# Mutating a nanobody against a thioredoxin-like protein

The target is a thioredoxin-like fold domain-containing protein from the Parcubacteria group.

Target sequence: MAVVLQEISVPGCVDCARFKKLWVEKLSKEFSDAQFEEISAIEPEGQELVARHGIMASPGIVINGELFSVGPVNEKALREKLKRSSNNE

Starting nanobody, numbered sequentially along the chain: QVQLVESGGGSVQPGESLRLSCQASGRILHHATLAWYRQAPGKQRELVARINSDGDTTYGDSAWGRFTISRDNTRNTVYLQMTSLNVEDTAVYYCNGKMGFFNFPGISLEYWGRGTQVTVSS

In silico complex, binder last:
Amino acid sequence: MAVVLQEISVPGCVDCARFKKLWVEKLSKEFSDAQFEEISAIEPEGQELVARHGIMASPGIVINGELFSVGPVNEKALREKLKRSSNNE
Amino acid sequence: QVQLVESGGGSVQPGESLRLSCQASGRILHHATLAWYRQAPGKQRELVARINSDGDTTYGDSAWGRFTISRDNTRNTVYLQMTSLNVEDTAVYYCNGKMGFFNFPGISLEYWGRGTQVTVSS
């Protein structure tokens, strides 16, 4: 099954913009089969995910329904997580 | 979409007590500041009591000395214990939760329950 990455973002959040640039410019190319969803924390779907996972820092990163990280994204850790998720399809 | 559900409302006589409950879903209770608000017909919604994630409480003027807010993290529930009720306490009582983002403090999310009716009458 393809990896699904959901980014729960907050409008105006600098760390959210940094992650989106990282995804668009690098990770989406390295993990071309991965699906990416950007979900706003201020919309109903995002609010539900914030409540569900306890997302206290932006962005929240959810991979295949499991909370991976909150706040500034660690590129190395995320790349390793995506490699493991891709191999276990 | 409904992350907070109130219960325990009803009709009571002046001087009696009532306990309201608010069941939270997910992890709201763990990180949010939780509050009770009320709205009587024709009046603005007003703060009754607030409790933050550290357990610190704040009370509105109408609740002072009579009401107690508390939380039970194991039941994912916040309570409002009301005593010495009078007819002016008749209102719809709403559970409220606010969650912020500590690395982006300019925005917080607010969650509201649908409310529970409290009626105090002779």

All structures and binding outcomes here are computed, not measured.

## Trial 1: N103R

In the starting binder, our first reference, CDR3 residue N103 hydrogen-bonds to target D15 and the S58 backbone and rests against A57. Does arginine here hurt or help binding?

Prediction: It hurts badly. No reliable bound structure emerges. Arginine is probably too long to reproduce asparagine's close-range hydrogen bonds, even though its charge complements target D15.

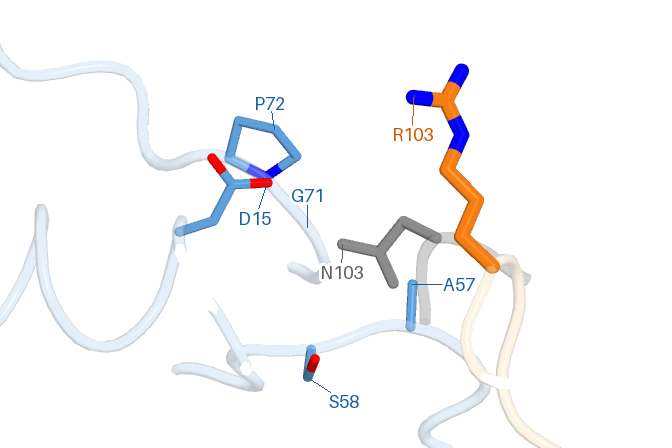
N103R, with the old side chain in gray, the new one in orange, and target residues including D15, A57 and S58 in blue. Here and below, any dashes link polar atoms that lie close in one sampled model; only those that persist from model to model count as bonds in the text.

## Trial 2: F101L

The binder's F101, in CDR3, sits against a hydrophobic patch formed by target V10, V50, I55 and A57. Does leucine improve binding?

Prediction: No, it makes binding much worse. The binder cannot be placed with confidence. Leucine is hydrophobic too, but likely fills this space less completely than the ring.

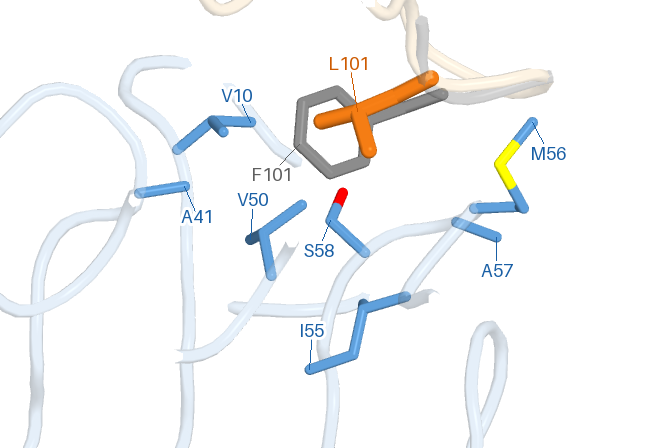
F101L beside target V10, V50, I55 and A57.

## Trial 3: G100L and F101I

In CDR3, G100 only grazes target M56, while F101 covers the hydrophobic patch. True or false: swapping them for leucine and isoleucine, respectively, changes binding very little?

Prediction: False; binding deteriorates sharply. The bound arrangement is uncertain. Losing glycine's flexibility, the aromatic ring or both could be responsible.

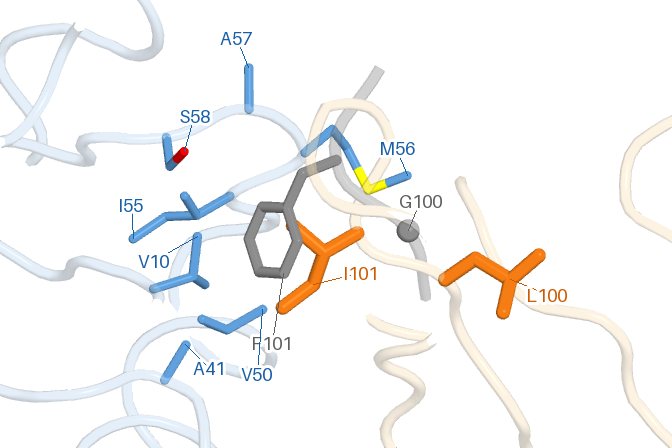
G100L and F101I with target V10, V50, I55 and M56.

## Trial 4: G26Y

G26, in CDR1, brushes target A51 and R52. Would tyrosine make the binder better?

Prediction: Probably not; it looks worse. There is no dependable structure to inspect, but a large ring may crowd the target helix or distort a loop that relies on glycine.

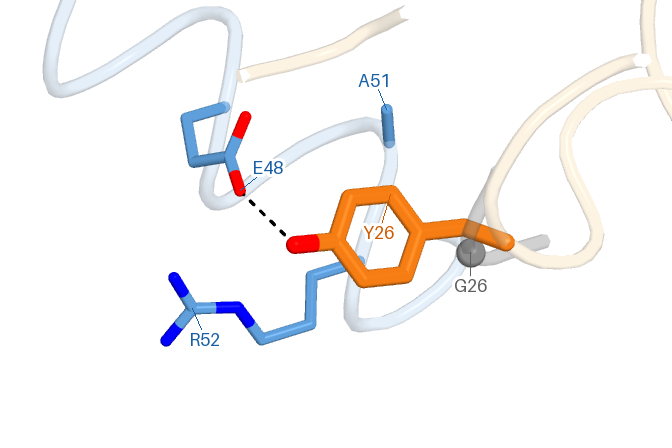
G26Y near target E48, A51 and R52.

## Trial 5: G106D

G106, in CDR3, makes no lasting contact with the target. Does aspartate hurt or help binding?

Prediction: It helps, and G106D joins the reference. Aspartate also stays clear of the target, while the binder's R27 loses contact with target G54. The contacts do not explain the gain, though replacing glycine might steady the loop.

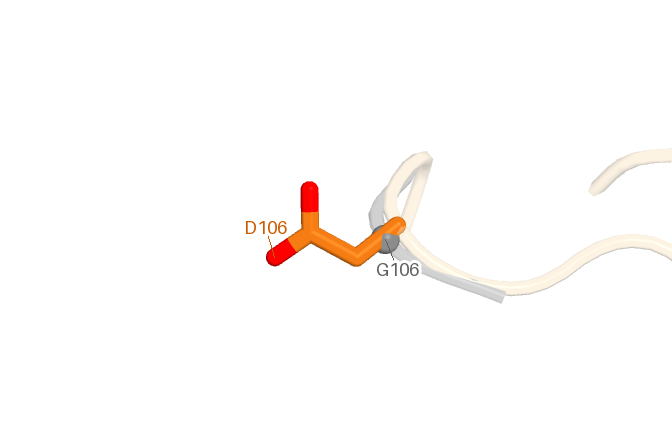
G106D, with no target residue near enough to show.

## Trial 6: L109W

L109, in CDR3, nestles against target A41, I42, Q47 and V50. Does tryptophan improve binding?

Prediction: No, it makes binding far worse. No convincing complex is found, suggesting that the space between this target loop and helix cannot take such a bulky side chain.

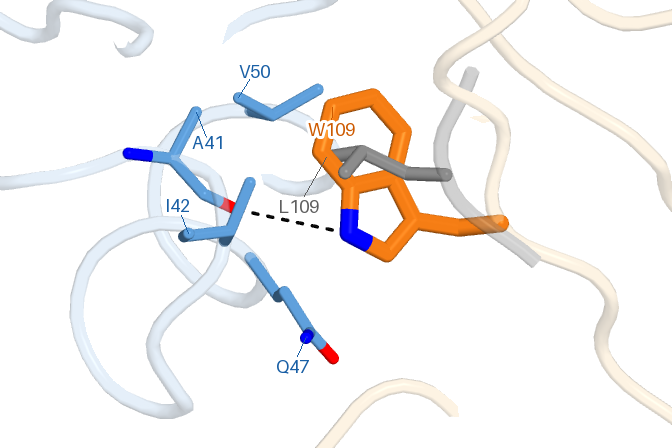
L109W with target A41, I42, Q47 and V50.

## Trial 7: F101W

In the current reference, F101 touches target V10, V50, I55, M56 and A57. True or false: tryptophan here changes binding very little?

Prediction: False; binding falls steeply. The binder has no clear placement. Since leucine also fares poorly, the site seems to require phenylalanine's size and shape, beyond a merely greasy or aromatic group.

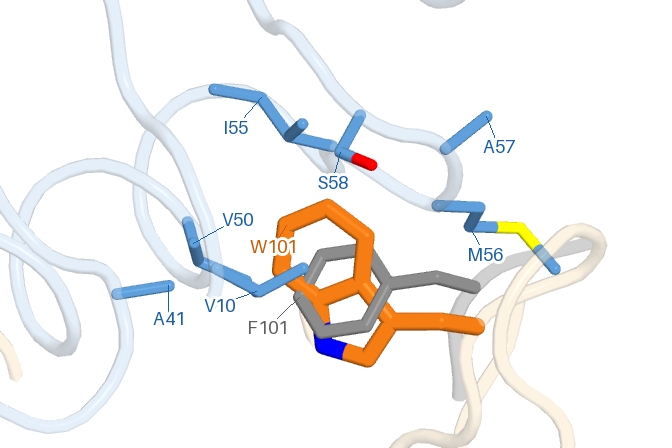
F101W among target V10, V50, I55, M56 and A57.

## Trial 8: F104D

F104, in CDR3, lies against target V10, G12 and C13. Would aspartate make the binder better?

Prediction: Probably not; it looks much worse. The complex cannot be modelled reliably. Aspartate would likely pay to shed water against this largely nonpolar surface, with little packing in return.

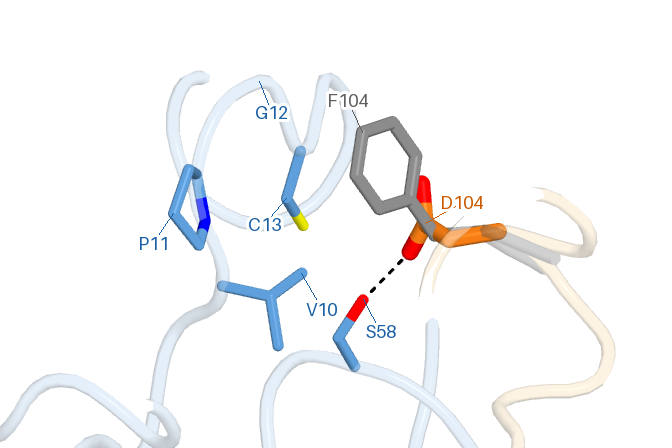
F104D beside target V10, G12 and C13.

## Trial 9: F101M

The binder's F101 ring spans target V10, V50, I55, M56 and A57. Does methionine hurt or help binding?

Prediction: It hurts greatly. Methionine keeps target V10, M56 and A57 and reaches S58, but lets go of V50 and I55. The binder's N103 also loses its hydrogen bond to target D15. The rigid ring may both bridge the patch and position its CDR3 neighbors.

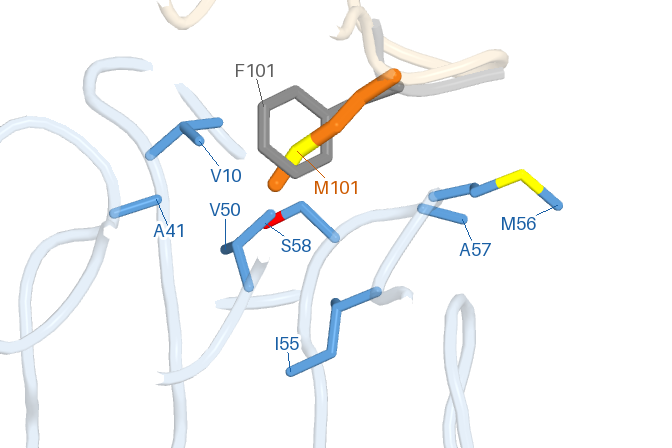
F101M with target V10, V50, I55, M56, A57 and S58.

## Trial 10: I28T

I28, in CDR1, leans on target A51. Does threonine improve binding?

Prediction: No, binding is far weaker. No trustworthy pose remains. Smaller and more polar, threonine probably gives up hydrophobic packing that holds CDR1 against the helix.

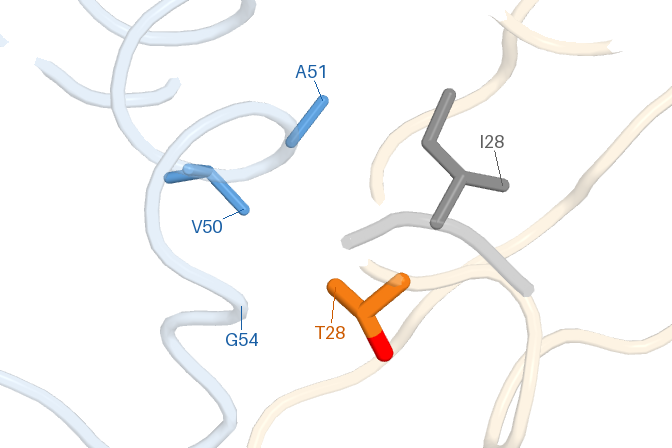
I28T near target V50, A51 and G54.

## Trial 11: F104V

The binder's F104 covers target V10, G12 and C13. True or false: compared with the reference, valine changes binding very little?

Prediction: False; binding improves, and F104V is carried forward with G106D. Valine retains target V10 and C13 but no longer reaches G12. Alongside the aspartate result, this suggests that nonpolar character matters here and that a compact group fits more easily than a ring.

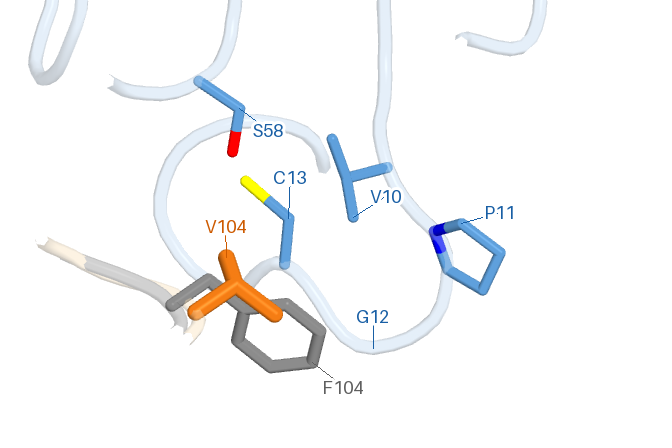
F104V beside target V10, G12 and C13.

## Trial 12: Y111L

Y111, in CDR3, hydrogen-bonds to the backbone of target Q47 and lies against Q47 and A51. Would leucine make the binder better?

Prediction: Probably not; it looks far worse. Leucine makes no consistent target contact. Binder I28 and L109 lose target A51 and A41, respectively, while binder V2 picks up target E48 and A51. Without tyrosine's reach and hydroxyl, the binder appears to shift along the helix.

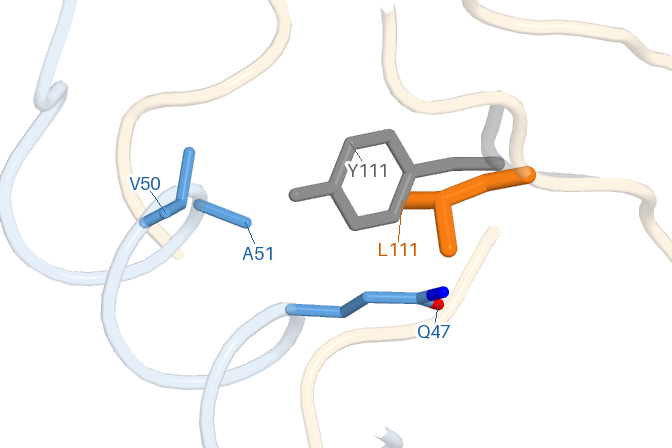
Y111L with target Q47, V50 and A51.

## Trial 13: M99F and V104M

In CDR3, M99 touches target V50 and G54, and V104 touches target V10 and C13. Do phenylalanine at 99 and methionine at 104 together hurt or help binding?

Prediction: They hurt severely. Both keep the old contacts, with F99 adding target I55 and M56, and M104 adding target G12. However, binder R27 loses target R52, and binder N103 loses its hydrogen bond to target D15. The added bulk may displace more valuable interactions, though neither mutation can be blamed alone.

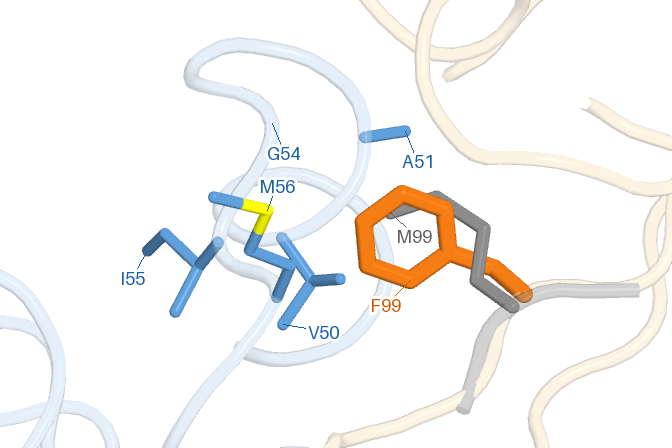
M99F with target V50, G54, I55 and M56.

## Trial 14: R27L

R27, in CDR1, forms a backbone-to-backbone hydrogen bond with target A51 and lies along R52, H53 and G54. Does leucine improve binding?

Prediction: No, it makes binding much worse. Leucine fails to engage the target, and binder I28, M99 and L109 lose target A51, G54 and A41, respectively. Although leucine has the same backbone, arginine's long side chain may be what holds that backbone in place.

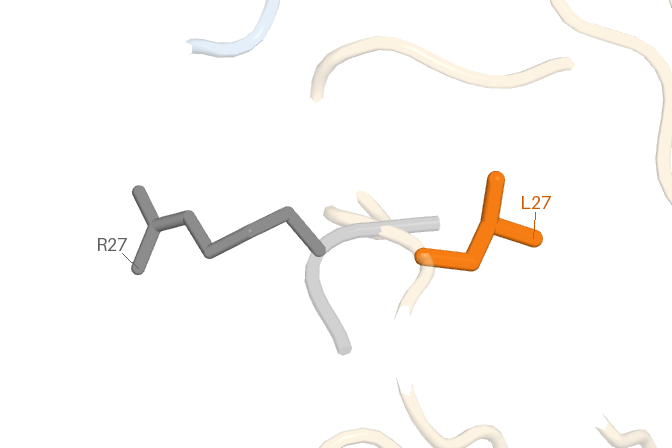
R27L, with the old binder overlaid on the new pose and no target residue near enough to show.

## Trial 15: N103S

The binder's N103 hydrogen-bonds to target D15 and the S58 backbone while touching A57 and S58. True or false: serine changes binding very little?

Prediction: False; binding deteriorates greatly. Serine merely skims target S58, and the hydrogen bonds disappear. With serine apparently too short and arginine too long, the site seems to favor the reach and geometry of asparagine's amide.

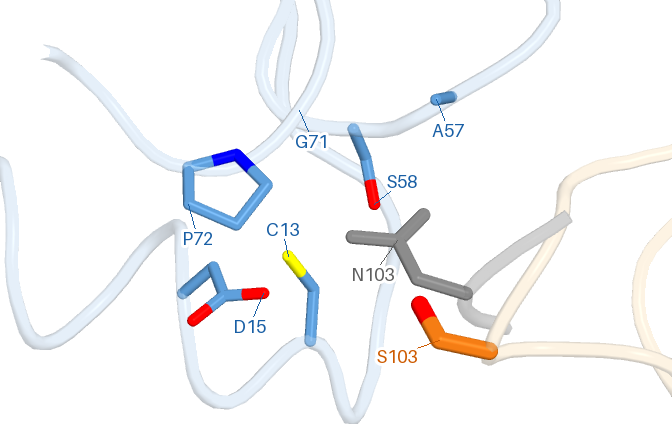
N103S near target D15, A57 and S58.

## Trial 16: H31Y and L109I

H31, in CDR1, contacts target G54 and M56. L109, in CDR3, contacts target A41, I42, Q47 and V50. Would tyrosine at 31 with isoleucine at 109 make the binder better?

Prediction: Probably, yes, and both enter the reference. Y31 keeps histidine's partners, while I109 keeps all of leucine's except target I42. A subtly better fit is possible, but the contacts offer no clear explanation, and neither mutation can be credited separately.

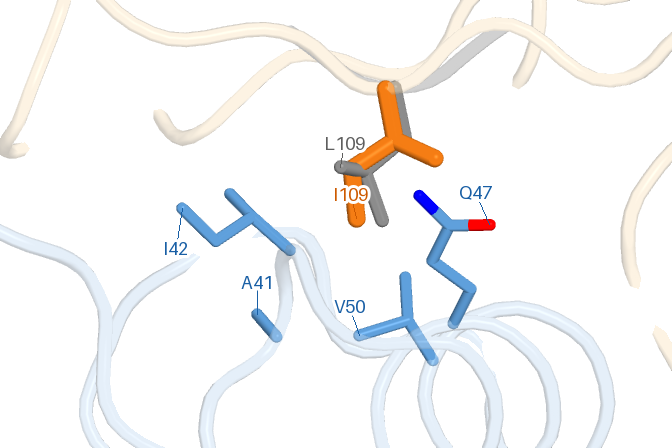
L109I with target A41, I42, Q47 and V50.

## The resulting design

The best design carries H31Y, F104V, G106D and L109I. It is predicted to bind far better than the starting nanobody, with a confidently modelled interface.

Final sequence: QVQLVESGGGSVQPGESLRLSCQASGRILHYATLAWYRQAPGKQRELVARINSDGDTTYGDSAWGRFTISRDNTRNTVYLQMTSLNVEDTAVYYCNGKMGFFNVPDISIEYWGRGTQVTVSS

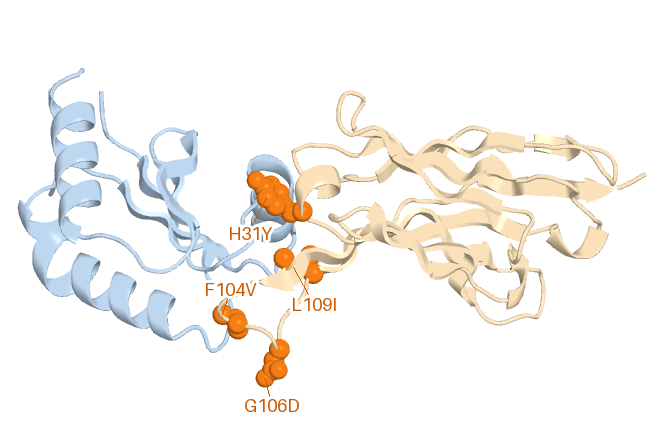
The whole final complex, with the target in pale blue, the binder in pale orange and the mutated side chains as orange spheres.

## What this target wants from a binder

The predictions favor a CDR3 that combines closely fitted hydrophobic groups with precise hydrogen bonds. They prefer phenylalanine at binder position 101, spanning target V10, V50, I55 and A57, and asparagine at 103, bonding to target D15 and S58. Between them, binder F102, never mutated here, pairs its backbone with target M56.

Along the target helix, the predictions favor keeping the binder's long R27, hydrophobic I28 and hydrogen-bonding Y111. They also favor compact, nonpolar valine at 104, aspartate at the noncontacting position 106, and the combination of tyrosine at 31 with isoleucine at 109.

They argue against reshaping binder positions 101 or 103, adding large rings at 26 or 109, placing a negative charge at 104, or enlarging 99 and 104 together. Touching more of this target does not by itself improve predicted binding, and fit appears to matter more.